# Side-chain replacements in a minibinder for a winged helix-turn-helix protein

The target is a winged helix-turn-helix domain-containing protein from Butyricicoccus, possibly represented here by a single domain. The binding site spans helices, strands and loops, and mixes basic side chains with polar and hydrophobic ones.

Target sequence: MIYPFNKKLRSNPRVRLYAEDDRFFGPGTKDLLAGIRKTGSVQQACAQMDLSYSKGRHMIRHMEAALETTLVERTRGGAGGGSAALTPAGEYLLDQFAAYEQAIKRYAQQQLQQFFPIEEQEGEQT

Starting minibinder, 88 residues: SVAALMAIAAKLNDDQFEEFIAAMSDEEFEAFSDADLKKKPKLPKEYAEYGEGEDGTEDYLFAYDHDDEDKAEMKQARKAAREEKRAQ

Modelled complex:
């Protein structure tokens, strides 16, 4: 079969996690957790994403309910003001999802050439 | 103005934000809360390219319409901050 197109194709799979039928984690929640770790603040993480504070808190509650695990801890009134941080479970979820997402995207790119080869393979069928 | 309140809020940490919303008048708080909830999140390029009558926000956030719960959450945060201040 000859590749019938004059365009090289690209794929961009989107990775999501479910607990039972509850889709609770993906790119947006990953970015929220990454922002919390980076800034030390839920409000600042939300602001950097132009995400409402209440929506961000709701997303955190949803993730924690789905996993039955605390992912974000708040410390009030410290010397530098209060802070928010990921728990060890939150760190695990963020780091493992980022690695999993990258592994899936790399594999998808690797496989794309097998199924949609732009360089012709005359007379060959797969 | 609400725009000024949102610009200030964007620079606050969590404790400062709670003090900020606790200090607002009821009218300022309602206007701020409504405007904050209506913000459109910044989307990565791959989500911003959806054009078939949906934007990519729902796909990016997995957030379905929870506006009533989100409004209640902001009100609860303000109430808790005011109670903590009175107890000091």
């Amino acid at each position: 079969m000859i590749y019938p197109f004059n365009k090289k194709l690209r794929s961009n799979p989107r990775v999501r996690l479910y607990a039972e039928d509850d889709r609770f984690f993906g790119p947006g929640t990953k970015d929220l957790l990454a922002g919390i770790r980076k800034t030390g603040s839920v409000q600042q993480a939300c602001a950097q994403m132009d995400l409402s504070y209440s929506k961000g808190r709701h997303m955190i509650r949803h993730m924690e309910a789905a996993l039955e695990t605390t992912l974000v801890e708040r410390t009030r009134g410290g010397a530098g003001g209060g802070s928010a941080a990921l728990t060890p479970a939150g760190e695990y979820l963020l780091d493992q999802f980022a690695a999993y997402e990258q592994a899936i995207k790399r594999y998808a790119q690797q496989q794309l050439q097998q199924f949609f080869p732009i360089e012709e393979q005359e007379g060959e069928q797969t | 103005s609400v725009a000024a309140l949102m610009a200030i809020a964007a620079k606050l940490n969590d404790d400062q934000f709670e003090e900020f919303i606790a200090a607002m008048s009821d009218e300022e708080f309602e206007a701020f809360s409504d405007a904050d909830l209506k913000k459109k999140p910044k989307l990565p390029k791959e989500y911003a390219e959806y054009g078939e009558g949906e934007d990519g926000t729902e796909d990016y956030l997995f957030a379905y319409d929870h506006d009533d719960e989100d409004k209640a959450e902001m009100k609860q945060a303000r109430k808790a901050a005011r109670e903590e201040k009175r107890a000091q």

Every structure and outcome described here is a computational prediction, with no measurement behind it. Each variant is built on and compared with the current lead, the best design so far. Replacements always refer to the binder.

## D70E

Problem: What does D70E, a longer acid in helix 6, do?

Solution: Predicted affinity is about the same. Glutamate keeps the salt bridge to target K55 and the backbone hydrogen bond to target S54, though it no longer rests against S54. Either acid seems to suit the lysine. The starting design remains the lead.

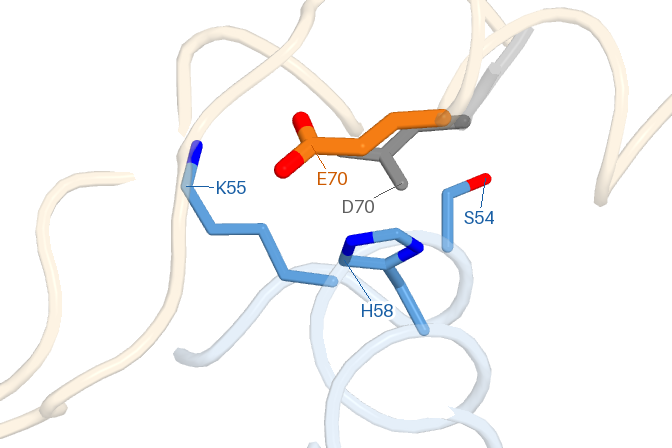
D70E beside target S54, K55 and H58, with the old side chain gray, the new one orange and target residues blue. Here and below, any dashes link polar atoms that lie close in one sampled model; a bond that most other predictions lack is treated as absent in the text.

## Q16E

Problem: How does Q16E, in helix 2, affect binding?

Solution: Binding is predicted to hold steady. Neither side chain makes lasting contact with the target, so the added charge apparently finds no partner. Q16 stays.

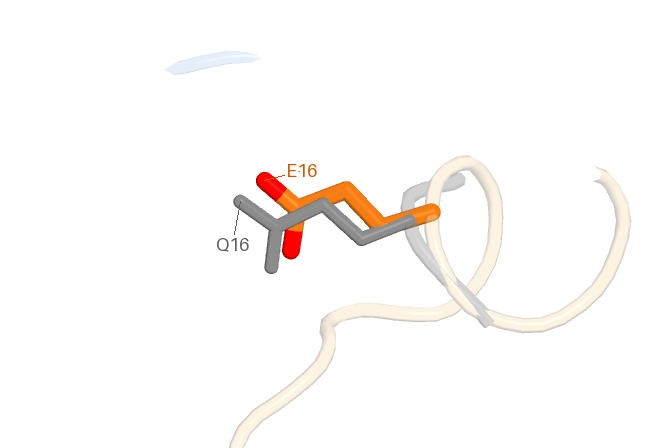
Q16E, with no target residue near enough to draw.

## K42Y

Problem: What follows from the loop replacement K42Y?

Solution: K42Y is predicted to weaken binding and is dropped. Lysine lies against target M49 and D50, with a backbone-to-backbone hydrogen bond to M49. Tyrosine still touches M49 but loses that bond, reaching target G28 and D31 and hydrogen-bonding to the latter.

Meanwhile, binder Y60 loses its packing against target P27 and G28, and binder K39 its bond to target L51. The ring may crowd a patch that Y60 already serves, at a cost that new contacts elsewhere do not repay.

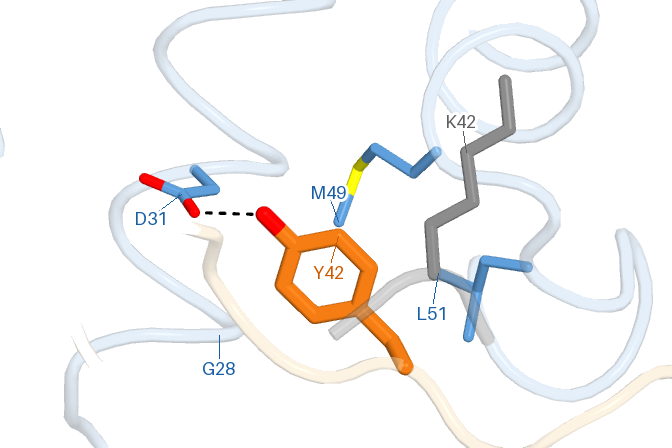
K42Y near target G28, D31, M49 and L51, with the old binder overlaid on the new pose.

## Y50L

Problem: How does Y50L, in another loop, compare?

Solution: Expected affinity is essentially unchanged. Leucine settles against target N12, whereas tyrosine has no persistent partner. A hydrophobic group probably gains little from touching a polar amide, and the lead keeps Y50.

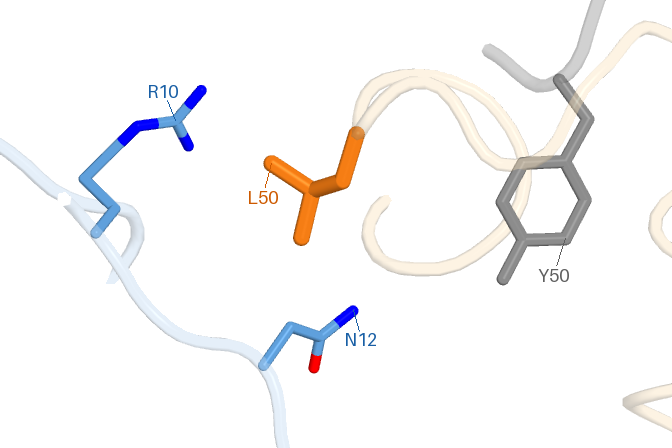
Y50L near target R10 and N12, with the old binder overlaid on the new pose.

## D59L+E69F

Problem: What happens when D59L+E69F makes acids in helices 5 and 6 hydrophobic?

Solution: The pair performs on a par with the lead in silico and is not kept. L59 gives up aspartate's salt bridges to target R14 and R16, only grazing R16. F69 lies against target H58, which glutamate merely brushes. A loss and a gain may cancel, or both may be minor.

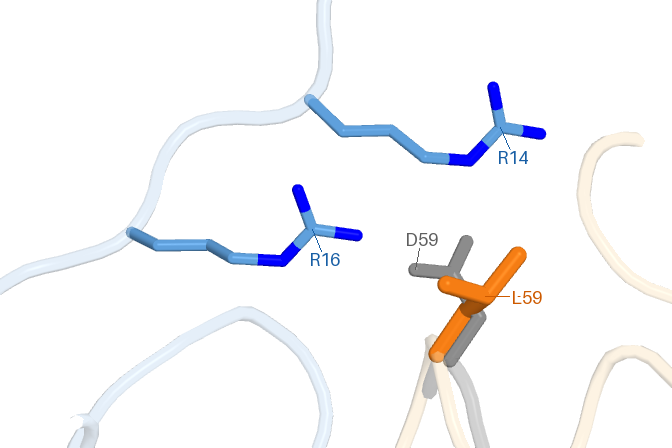
D59L beside target R14 and R16.

## K11L

Problem: Does K11L, in helix 1, change anything?

Solution: Predicted affinity hardly moves. Both side chains only skim target Q44, so leucine seems to have little surface to bury. K11 is retained.

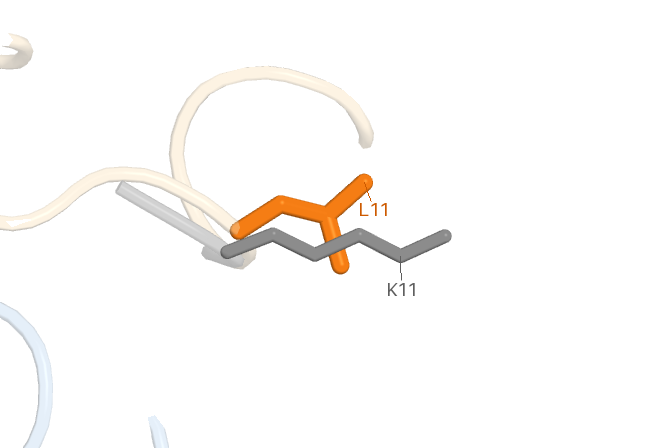
K11L, with no target residue within drawing range.

## L37Y

Problem: How does L37Y, in helix 3, fare?

Solution: It matches the lead in silico. Leucine has glancing contact with target S52 and S54, while tyrosine leans on target K55. Rings can sit well along a lysine chain, but this contact brings no evident benefit, and L37 stays.

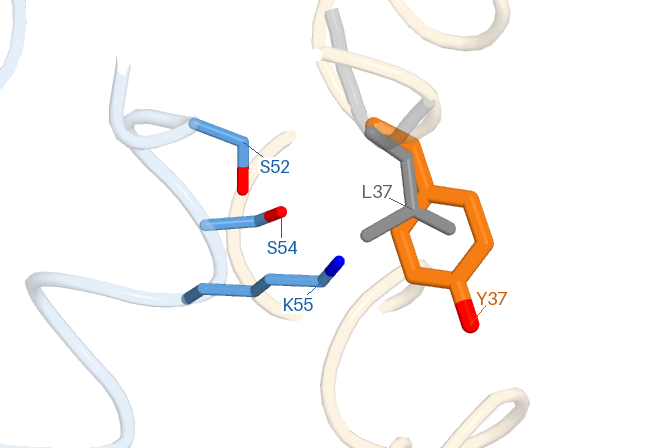
L37Y beside target S52, S54 and K55.

## D14W+D70M

Problem: What is the effect of D14W+D70M, in helices 2 and 6?

Solution: The pair is predicted to impair binding severely and is discarded. The variant cannot be placed reliably on the target, so its contacts are unknown.

In the lead, D14 nestles against target S41, V42 and R74, hydrogen-bonding to S41 and the backbone of V42 and Q43. Bulky tryptophan is unlikely to reproduce that arrangement. Methionine, for its part, cannot form D70's salt bridge to target K55. Either replacement, or both, could be responsible.

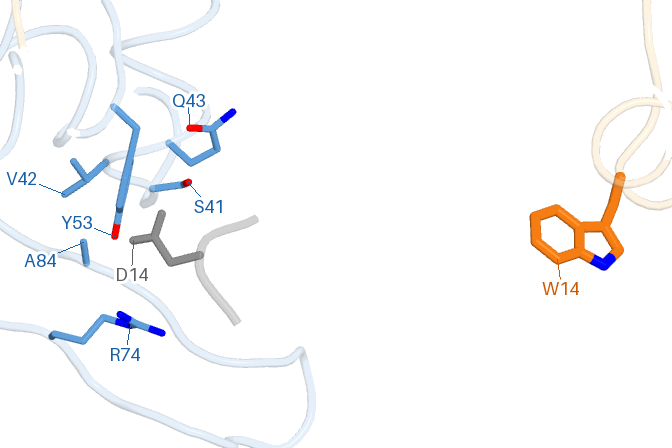
D14W among target S41, V42, Q43, Y53, R74 and A84, with the variant overlaid on the earlier design's pose.

## A10L

Problem: What comes of A10L, a larger side chain in helix 1?

Solution: No appreciable change in affinity is expected. Alanine sits at the fringe of target Q43 and A47. Leucine hydrogen-bonds to target Q44 through its own backbone, which suggests the extra bulk goes unused. The lead is unchanged.

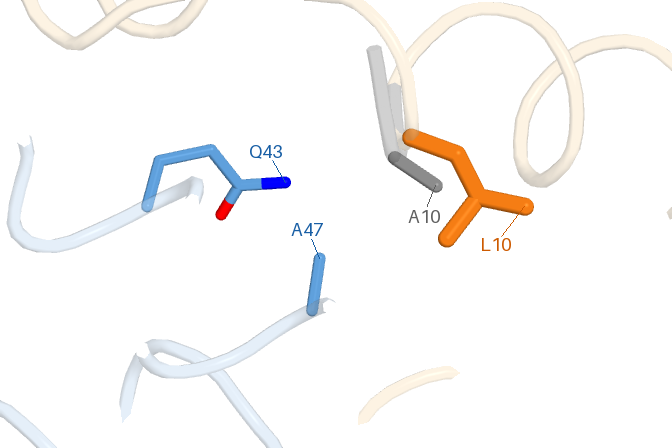
A10L beside target Q43 and A47.

## E69Q

Problem: How does E69Q, which removes a charge from helix 6, perform?

Solution: Predicted binding stays level, so E69 remains. Glutamine makes fuller contact with target H58 than glutamate does. As with phenylalanine in D59L+E69F, reaching this histidine yields no net gain.

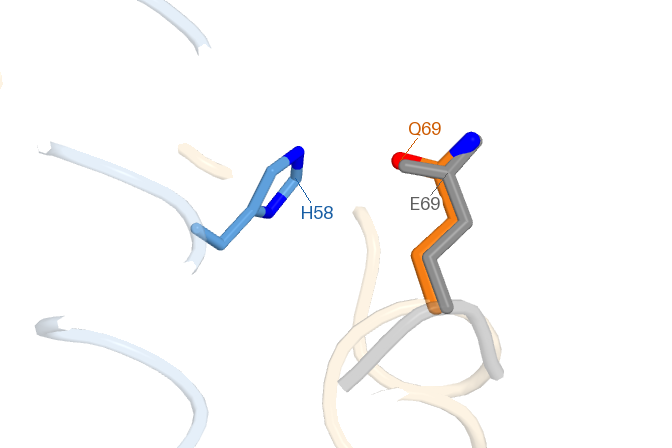
E69Q beside target H58.

## E54G+A77V

Problem: What does E54G+A77V, in a loop and helix 6, do?

Solution: The variant outperforms the lead in silico and takes its place. Binder position 54 makes no sustained target contact as either residue. At 77, alanine just reaches target R57, whereas valine fits against both Y53 and R57.

Covering the target's ring and the arginine's hydrocarbon stem is a plausible benefit. However, glycine also removes a charge and frees the loop, so neither replacement can take sole credit.

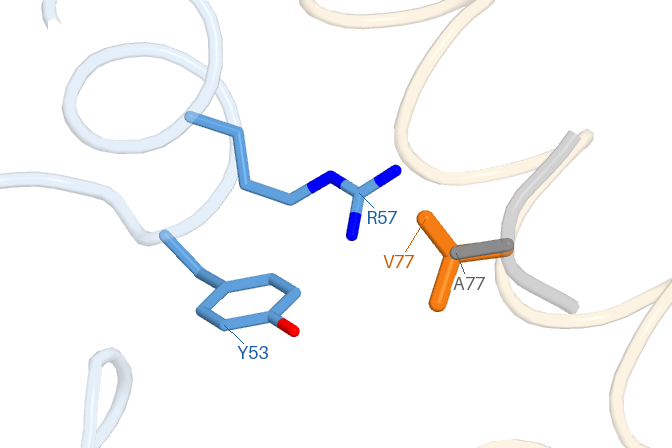
A77V beside target Y53 and R57.

## E49K+E84D

Problem: How does E49K+E84D, in helices 4 and 6, affect the current lead?

Solution: Affinity is predicted to be similar, and the pair is not adopted. Reversing the charge at 49 removes a salt bridge to target R10, and shortening the acid at 84 removes one to target R76. Neither new residue holds a contact. These bridges appear dispensable, although a new hydrogen bond from binder Y50 to target R14 may compensate.

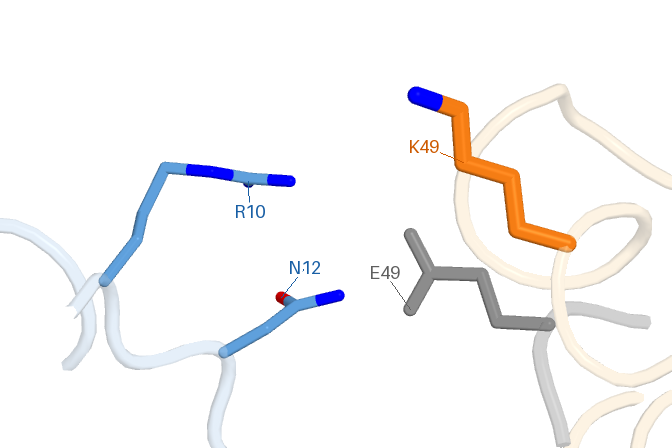
E49K near target R10 and N12.

## E73Y

Problem: What results from E73Y, an aromatic replacement in helix 6?

Solution: E73Y is expected to enhance affinity and becomes the current lead. Glutamate touches target S54 and R57 and forms salt bridges with R57 and R61. Tyrosine gives up the charge pairing but lies against target Y53, S54, R57 and R61.

A broad ring may suit this patch because it can cover both aromatic and arginine surfaces. Elsewhere, binder N13 and D14 gain contact with target S83, which may also contribute.

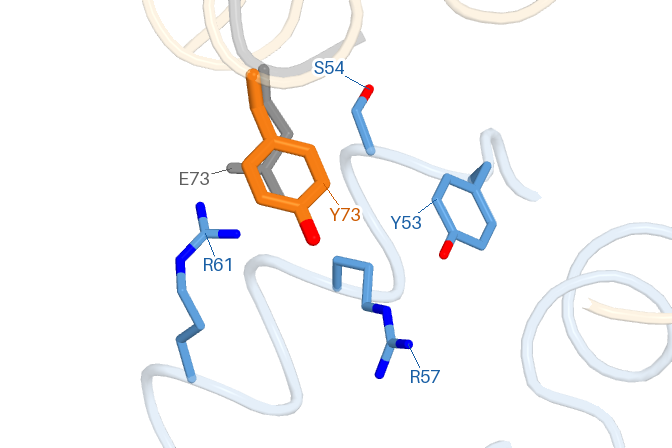
E73Y among target Y53, S54, R57 and R61.

## K11Q+A63G

Problem: Does K11Q+A63G, in helix 1 and a loop, make a difference?

Solution: The two designs are comparable in silico, so the lead stands. Position 11 now hydrogen-bonds to target Q44 through its own backbone, which glutamine does as readily as lysine. Position 63 stays out of regular contact as alanine or glycine.

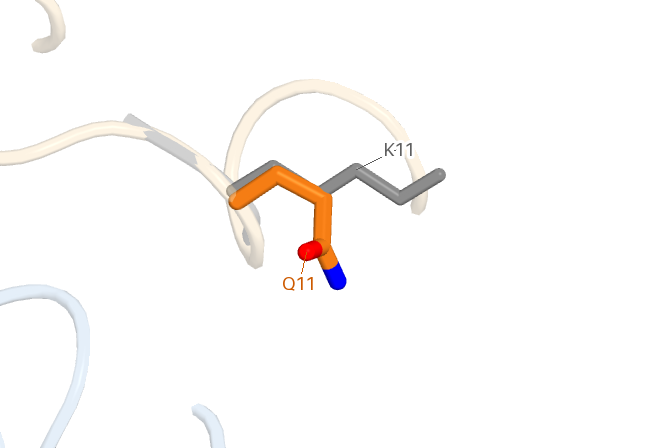
K11Q, with no target residue close enough to appear.

## Y73Q

Problem: What happens with Y73Q, a neutral amide in helix 6?

Solution: Predicted affinity decreases, and Y73 is kept. Glutamine still touches target S54 and R57 but loses Y53 and R61. The contacts of binder N13 and D14 with target S83 also disappear. Since tyrosine is favored over both glutamate and glutamine, its advantage probably comes from the ring rather than simply from removing a charge.

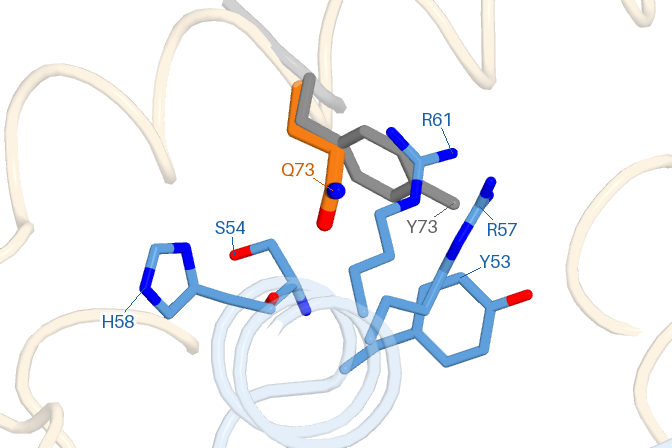
Y73Q among target Y53, S54, R57, H58 and R61.

## P41N

Problem: How does the loop replacement P41N turn out?

Solution: P41N underperforms in silico and is set aside. Proline only brushes target M49, D50 and L51, while asparagine adds a backbone-to-backbone hydrogen bond with D50. However, binder K39 and K42 lose their bonds to the backbone of target L51 and Q48, respectively. Proline's rigidity may hold the loop in a shape that serves its neighbors.

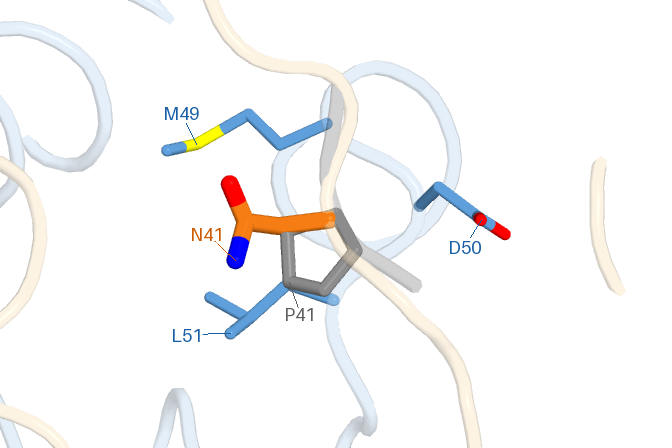
P41N beside target M49, D50 and L51.

## The final design

The best design overall carries E54G+E73Y+A77V. It is predicted to bind far better than the start, and its interface is modelled with confidence.

Final sequence: SVAALMAIAAKLNDDQFEEFIAAMSDEEFEAFSDADLKKKPKLPKEYAEYGEGGDGTEDYLFAYDHDDEDKAYMKQVRKAAREEKRAQ

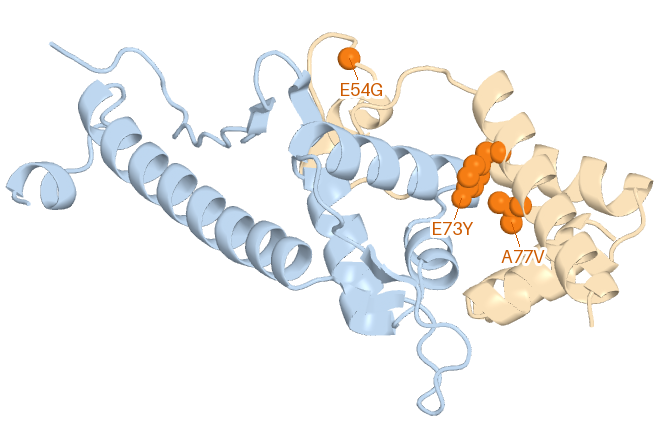
The final complex, with the target pale blue, the binder pale orange and side chains that differ from the start as orange spheres.

## What this target wants from a binder

The predictions most clearly favor an aromatic ring at binder position 73, across target Y53, S54, R57 and R61. Binder F17 and M74 add hydrophobic contact with Y53. Valine at 77 may help too, but it is tested only alongside E54G, and its contacts do not persist in the final model.

Polar contacts surround this patch. Binder D14 offers a compact hydrogen-bonding group to target S41, S83 and the V42–Q43 backbone. Acids at binder 15 and 18 meet target R74 and R76, while those at 67 and 70 meet K55. The binder's K39–K42 loop bonds to the backbone of target Q48, M49 and L51, and is favored with P41 and K42 in place. Binder Y60 and F62 lay rings along the target stretch from R23 to D31, although neither is varied here.

The predictions argue against tyrosine at 42, asparagine at 41, glutamine or glutamate at 73, and especially D14W combined with D70M. The replacements tried at binder 10, 11, 16, 37, 50 and 69 make little difference, so an extra contact at the margins is not enough to expect stronger binding.